The target was a nickel-responsive regulator from unclassified Candidatus Bathyarchaeota.

Target sequence: MRAAQKYKTVAIPVKLWDEISRVVEASGVYNNEAEFIRDAIRSKLGEVSIVTMRGIPEEKVEEEIINYIRERGKAYPSDITADLGIPYFTVTGVIQKLVEKGTLEPAEER

Starting antibody Fv, numbered sequentially along each chain: VH: EVQLVESGGGLVQPGGSLRLSCAASGFSLGDYGIHWVRQAPGQGLEWVAYISLFLRKTSYADSVKGRFTISADTSKNTAYLQMNSLRAEDTAVYYCARGSGIFQIAGSGPALKYWGQGTLVTVSS VL: DIQMTQSPSSLSASVGDRVTITCRASQSIGDYLAWYQQKPGKAPKLLIYSASSLQSGVPSRFSGSRSGTDFTLTISSLQPEDFATYYCQQSDSVNFIYTFGQGTKVEIK

A model of the two together, with the target as the first chain:
């Protein structure tokens, strides 16, 4: 089934684009500049969401996510957002950090 | 519903290059990682490479480091394996397999449930 | 990379036999081991993950166990459809490196 295509465009200054191109070539992870840009935007959204969450310190958010996963055994990032009301890109950013630390890992689906 | 389809295999000369594709459906490569695993004729399985855009992680078997590059494009929901400086011993059926998109407390490790049907690469004069 | 050594490389058995396949890791890997079945011309099929957890839809005659760095796949009563090659595979969730054993071909007499 073909999914609906929902994309917007933005102009990128040439000097900035050239810097992105150099990173894409050097890293080898990104297939093209667009994939790098999408990843950078997701990262920034996670940072901004953390900064704008009032009344909940970052380490408290980590603790809540860990406890949620411990209680349920495993979880998708979207389940955590739905059940705890933590913005999605904050959840993904915390999970990325916890995997890097060795606290969390990918799990096999049932 | 989860499907992986490899393509891009074929005959190539030693020292040549080839790019394999792994088209994914039923899930997003933004959320799930992809592995490449190969099997030489009459031989066992050999893990080749891994990518997760979610985790910002790539990894490679020592046998292919510096020659192979794994990448992914979420707009096409396709992963790629760029193979350079090919050798006769790279002759194999190349499978892609889906990594995991769900997370747990560390200690048990994931496994590869979903596989494609493979694409044949032959490196021969 | 961690080396995974399977034994035996092949075996022949009769329907109803108990079959045991062993996989040894070159260093400690905890429970980070999976077992796969592969039939000719097909992609591998996951049987066991986390050393001993049975994948959904896999018959209960299959089981996995660990003793230190030695891992065992057991088929309690071999069936005609179990003719296949079996692979162990370790996962390293820190470095995201994966290694397969050499495989064990099981032939039905």

All structures and binding effects were predictions drawn from computed interfaces, not measurements.

The first mutant, H:D31I with H:I102H, ranked lower than the starting design, which remained the current lead (H: and L: mark the heavy and light chains; target residues have no prefix). H:I31 traded a marginal contact with Y88 for packing against Y76. H:H102 gained a hydrogen bond to Y76 but stopped packing against A107 and E109, and the salt bridge from H:R56 to D39 disappeared. These losses may have outweighed the gains.

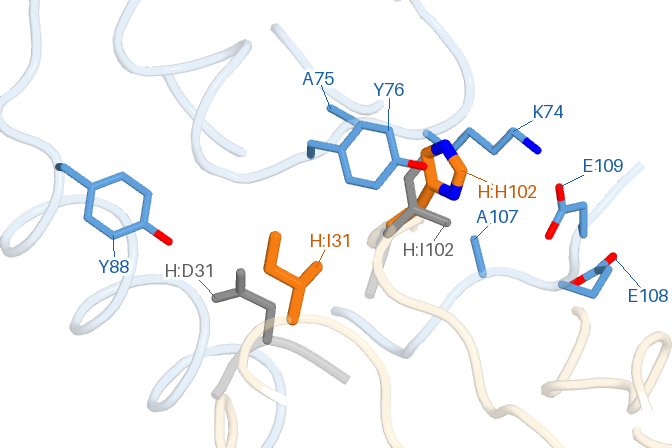
H:D31I and H:I102H near Y76, Y88, A107 and E109, with old side chains in gray, new ones in orange and target residues in blue. Dashes in these pictures mark polar contacts in a single prediction; some don't hold up in repeat predictions, and the text doesn't count them.

H:R56I with L:S93N came out far behind in the prediction. H:R56 had formed a salt bridge with D39 and a hydrogen bond to S43, neither of which an isoleucine side chain can make, whereas L:S93 had only grazed E105. Losing the arginine was the likelier cause, although the mutant could not be placed reliably.

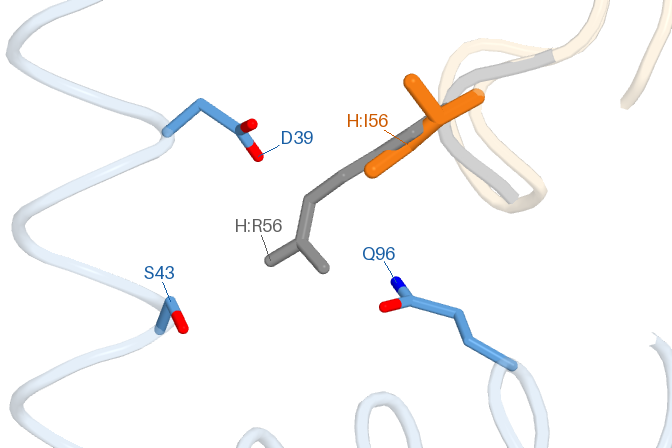
H:R56I beside D39, S43 and Q96.

H:F54L with L:N95P was expected to enhance affinity and became the current lead. H:F54 had packed against P77, T92, I95 and Q96, while the smaller leucine kept only T92. Position L:95 made no lasting target contact with either side chain. The contacts therefore did not explain the gain.

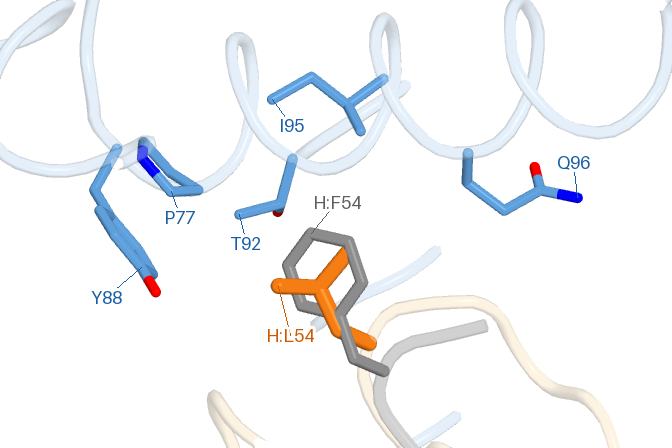
H:F54L among P77, T92, I95 and Q96.

On this background, H:S100V with H:Y114K ranked far lower. Valine packed against P106 and A107 but lacked the hydroxyl through which serine had bonded to the A107 backbone. H:K114 lost the tyrosine's faint contact with E109. Neither change could be singled out as the cause.

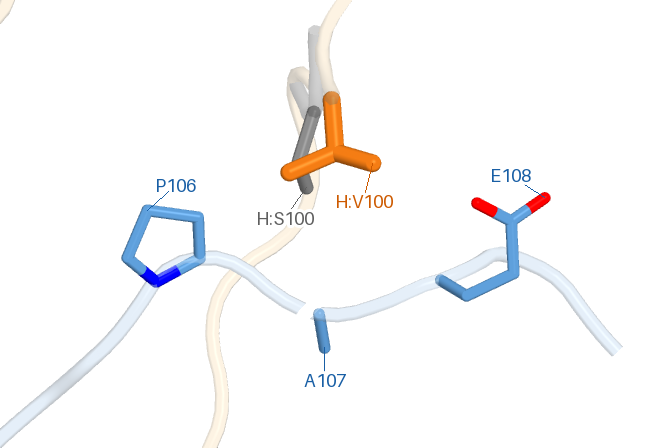
H:S100V next to P106, A107 and E108.

Combining H:Y32R and H:G109H was expected to reduce affinity sharply. In the current lead, H:Y32 hydrogen-bonded to E109 and the H:G109 backbone to E105. No dependable complex emerged, but replacing glycine, which permits unusual backbone angles, may have distorted CDR-H3 around E105.

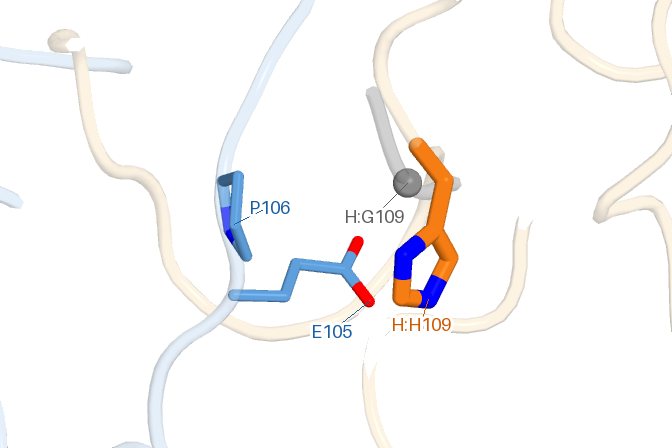
H:G109H near E105 and P106.

The mutant carrying H:R98K and H:S108N came out behind in the prediction. Lysine preserved the salt bridge to E109, and asparagine preserved the backbone hydrogen bond to E105, so the contacts offered no explanation.

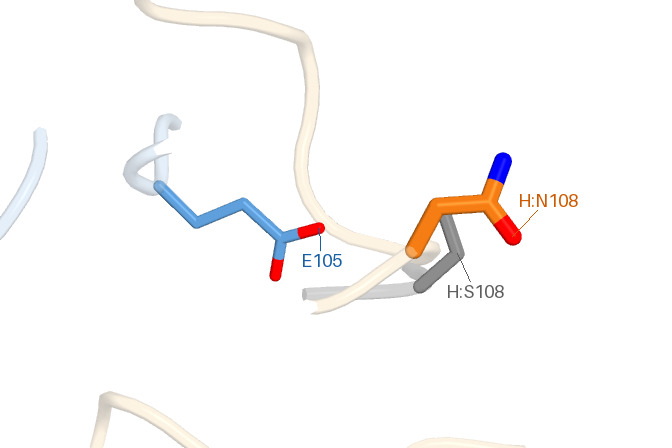
H:S108N beside E105.

H:S100E with H:S108H ranked much lower than the current lead. The two serines had hydrogen-bonded to A107 and E105, respectively, and the mutant's binding mode was uncertain. A glutamate may have been repelled by this acidic stretch, which includes E105, E108 and E109, though the histidine could also have contributed.

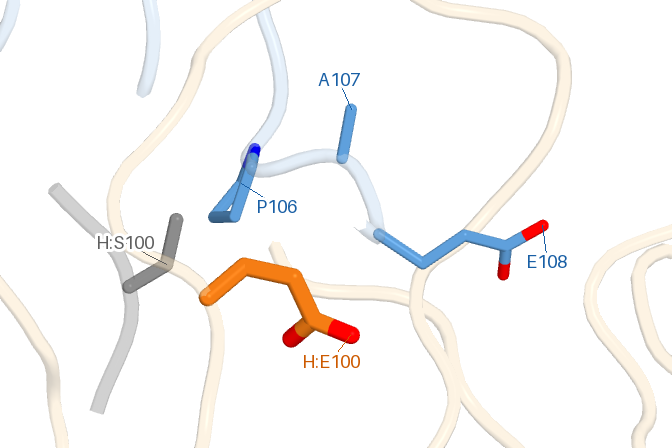
H:S100E with P106, A107 and E108.

A large reduction in affinity was expected for H:A111E with L:Y49F. Both original residues had engaged E108, the alanine through its backbone and the tyrosine by packing. The new contacts could not be established, but placing one carboxylate beside another was a plausible liability.

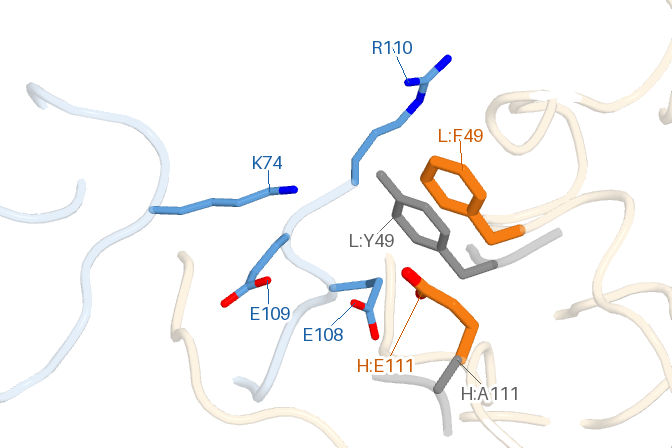
H:A111E and L:Y49F around E108, E109 and R110.

H:G109D with L:Y32V fell far behind in the prediction. Both positions had hydrogen-bonded to E105, and the tyrosine had also packed against it. The mutant gave no trustworthy structure; removing a hydrogen-bonding side chain while adding negative charge probably made the site less hospitable to E105.

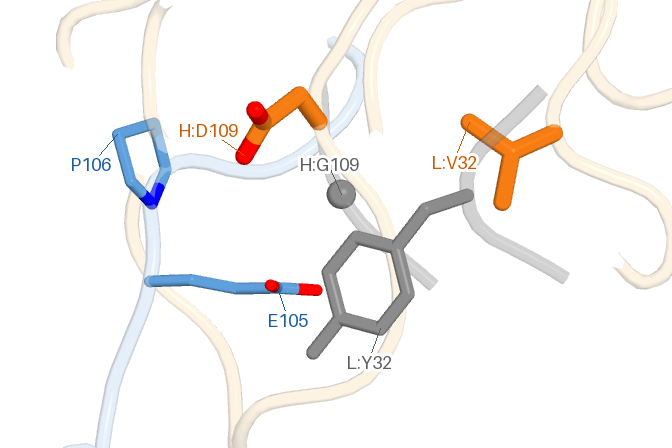
H:G109D and L:Y32V near E105 and P106.

Pairing H:L53F with L:Y32W gave a mutant that ranked far lower. H:L53 had only brushed E35 and D39, whereas L:Y32 had engaged E105 directly. Both replacements were bulkier and might have crowded the interface, but without a reliable pose this remained conjecture.

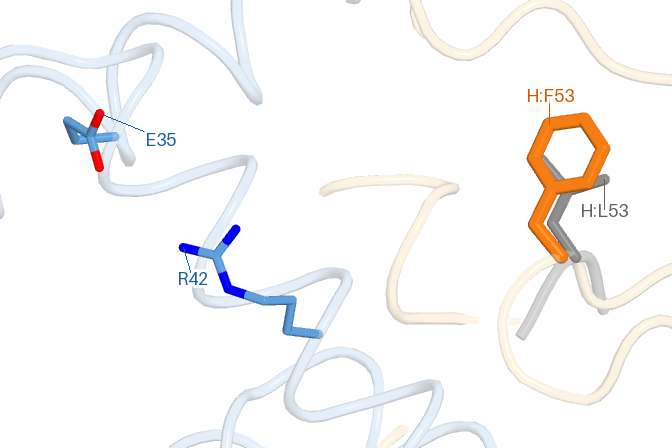
H:L53F near E35 and R42.

The single mutation H:L55K was expected to reduce affinity greatly. The leucine had rested against Q96 and V99 on a target helix. The lysine mutant could not be positioned with confidence, consistent with a cost for bringing a charged group against the nonpolar V99.

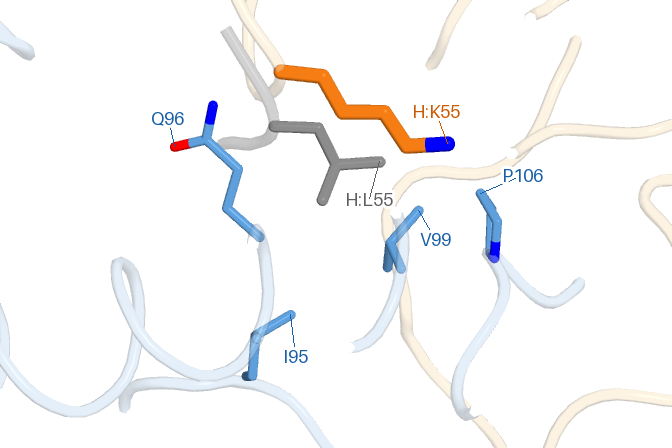
H:L55K beside I95, Q96 and V99.

H:S100W came out ahead in the prediction and was carried into the current lead. Tryptophan kept the packing against P106 but gave up the hydrogen bond to A107. Elsewhere, H:Y32, H:R56 and L:S93 gained packing against E109, Q96 and P106, respectively, while contacts with G28 and V29 were lost. A broad aromatic ring often suits proline and may have repaid the missing bond in a way that the small valine could not.

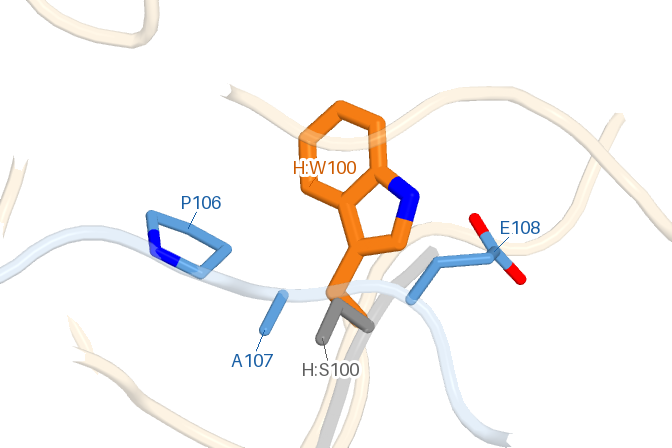
H:S100W alongside P106, A107 and E108.

H:L55N with H:W100H ranked far below this lead. The mutations put more polar side chains where leucine had covered V99 and tryptophan had covered P106. Poorer nonpolar packing was a reasonable inference, though no credible complex was obtained.

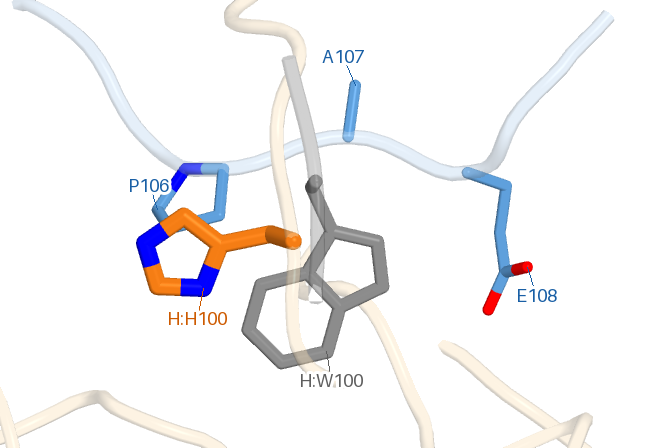
H:W100H near P106, A107 and E108.

H:F103W with H:S108A came out far behind in the prediction. Like phenylalanine, tryptophan bonded to A75 through its backbone and packed against P77, I95, V99, E105 and P106. Alanine retained the backbone bond to E105. The larger ring may have fitted less comfortably, but the contacts did not account for the drop.

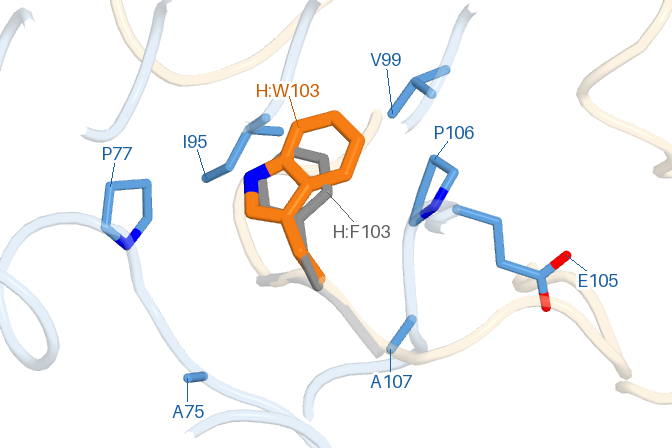
H:F103W among A75, P77, I95, V99 and P106.

On its own, H:L55N was expected to reduce affinity severely. It removed the leucine that lay against V99 and left the pose unresolved. This mutation could thus account for the earlier result with H:W100H, leaving the histidine's effect unknown. Together with H:L55K, it suggested that this position needed a hydrophobic side chain.

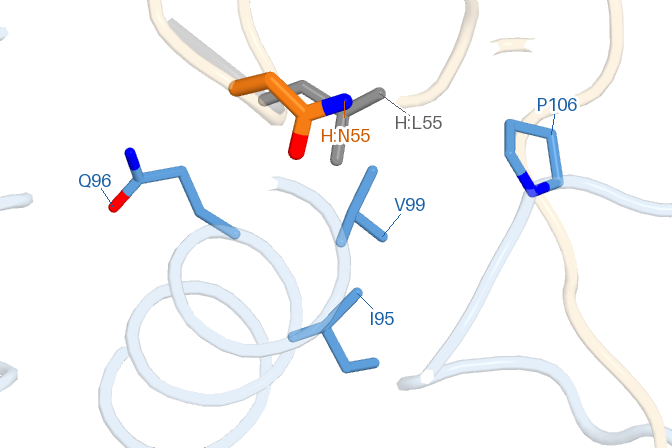
H:L55N laid onto the earlier design's pose, near I95, Q96 and V99.

H:P110S with L:Y32R ranked about level with the current lead, which was retained. Serine still packed against P106 but no longer against A107, and arginine only grazed E105, where tyrosine had packed and hydrogen-bonded. H:R56 gained a hydrogen bond to S43, so small gains and losses may have cancelled.

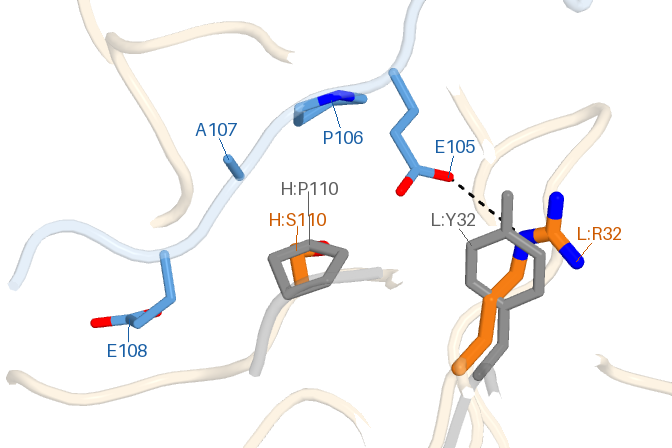
H:P110S and L:Y32R around E105, P106 and A107.

H:S108K with L:Y32R ranked higher and became the current lead. Here L:R32 formed a salt bridge with E105 in place of the tyrosine's contacts, while H:K108 kept the backbone bond to the same glutamate. Added positive charge plausibly suited this acidic segment, although neither mutation was tested alone.

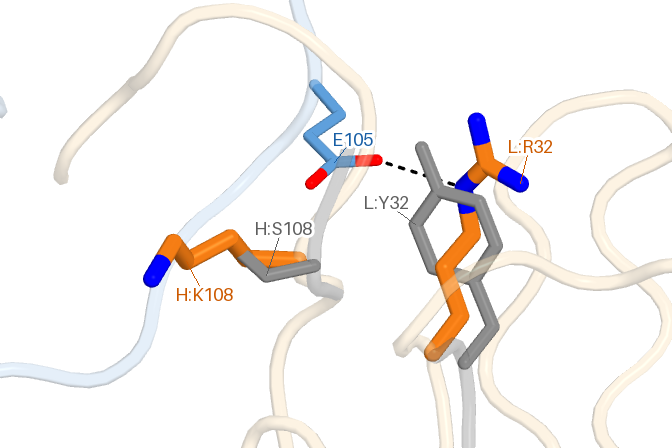
H:S108K and L:Y32R beside E105.

This mutant was the best design overall, carrying H:F54L, H:S100W, H:S108K, L:Y32R and L:N95P. It ranked far higher than the starting design, and its interface was predicted with confidence.

Final design: VH: EVQLVESGGGLVQPGGSLRLSCAASGFSLGDYGIHWVRQAPGQGLEWVAYISLLLRKTSYADSVKGRFTISADTSKNTAYLQMNSLRAEDTAVYYCARGWGIFQIAGKGPALKYWGQGTLVTVSS VL: DIQMTQSPSSLSASVGDRVTITCRASQSIGDRLAWYQQKPGKAPKLLIYSASSLQSGVPSRFSGSRSGTDFTLTISSLQPEDFATYYCQQSDSVPFIYTFGQGTKVEIK

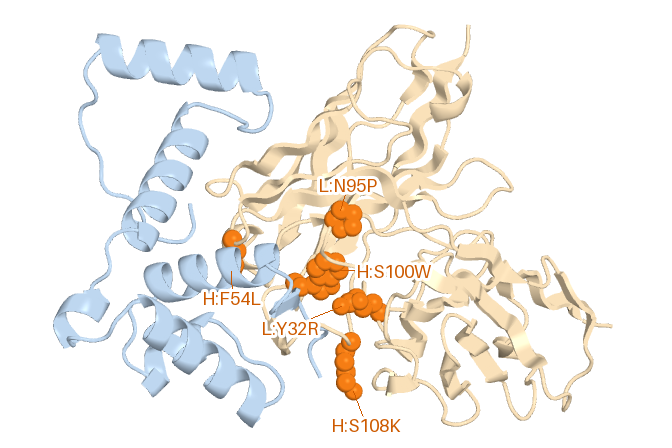
The final complex, with the target in pale blue, the binder in pale orange and side chains that differ from the start as orange spheres.

Taken together, the predictions favored a binder whose CDR-H3 followed the target's C-terminal segment, with H:I102, H:Q104 and H:A106 pairing backbone to backbone with A107, E105 and T103. The backbone from H:107 to H:109 held E105, and the best design retained glycine at H:109. Basic side chains suited the acidic surface: H:R56 at D39, H:R98 at E109, and L:R32, accompanied by H:K108, at E105. Nonpolar patches were best served by leucine at H:55 against V99, tryptophan at H:100 against P106, and phenylalanine at H:103 among P77, I95 and V99, while leucine sufficed at H:54. Framework residues H:D73 and H:T74 added polar contacts around R38 but were never varied.

The clearest thing to avoid was a polar or charged residue at H:55. Less certainly, because the evidence came from paired mutations, the predictions also disfavored acidic residues at H:100, H:109 and H:111, loss of H:R56, and larger aromatic side chains at H:53, H:103 and L:32.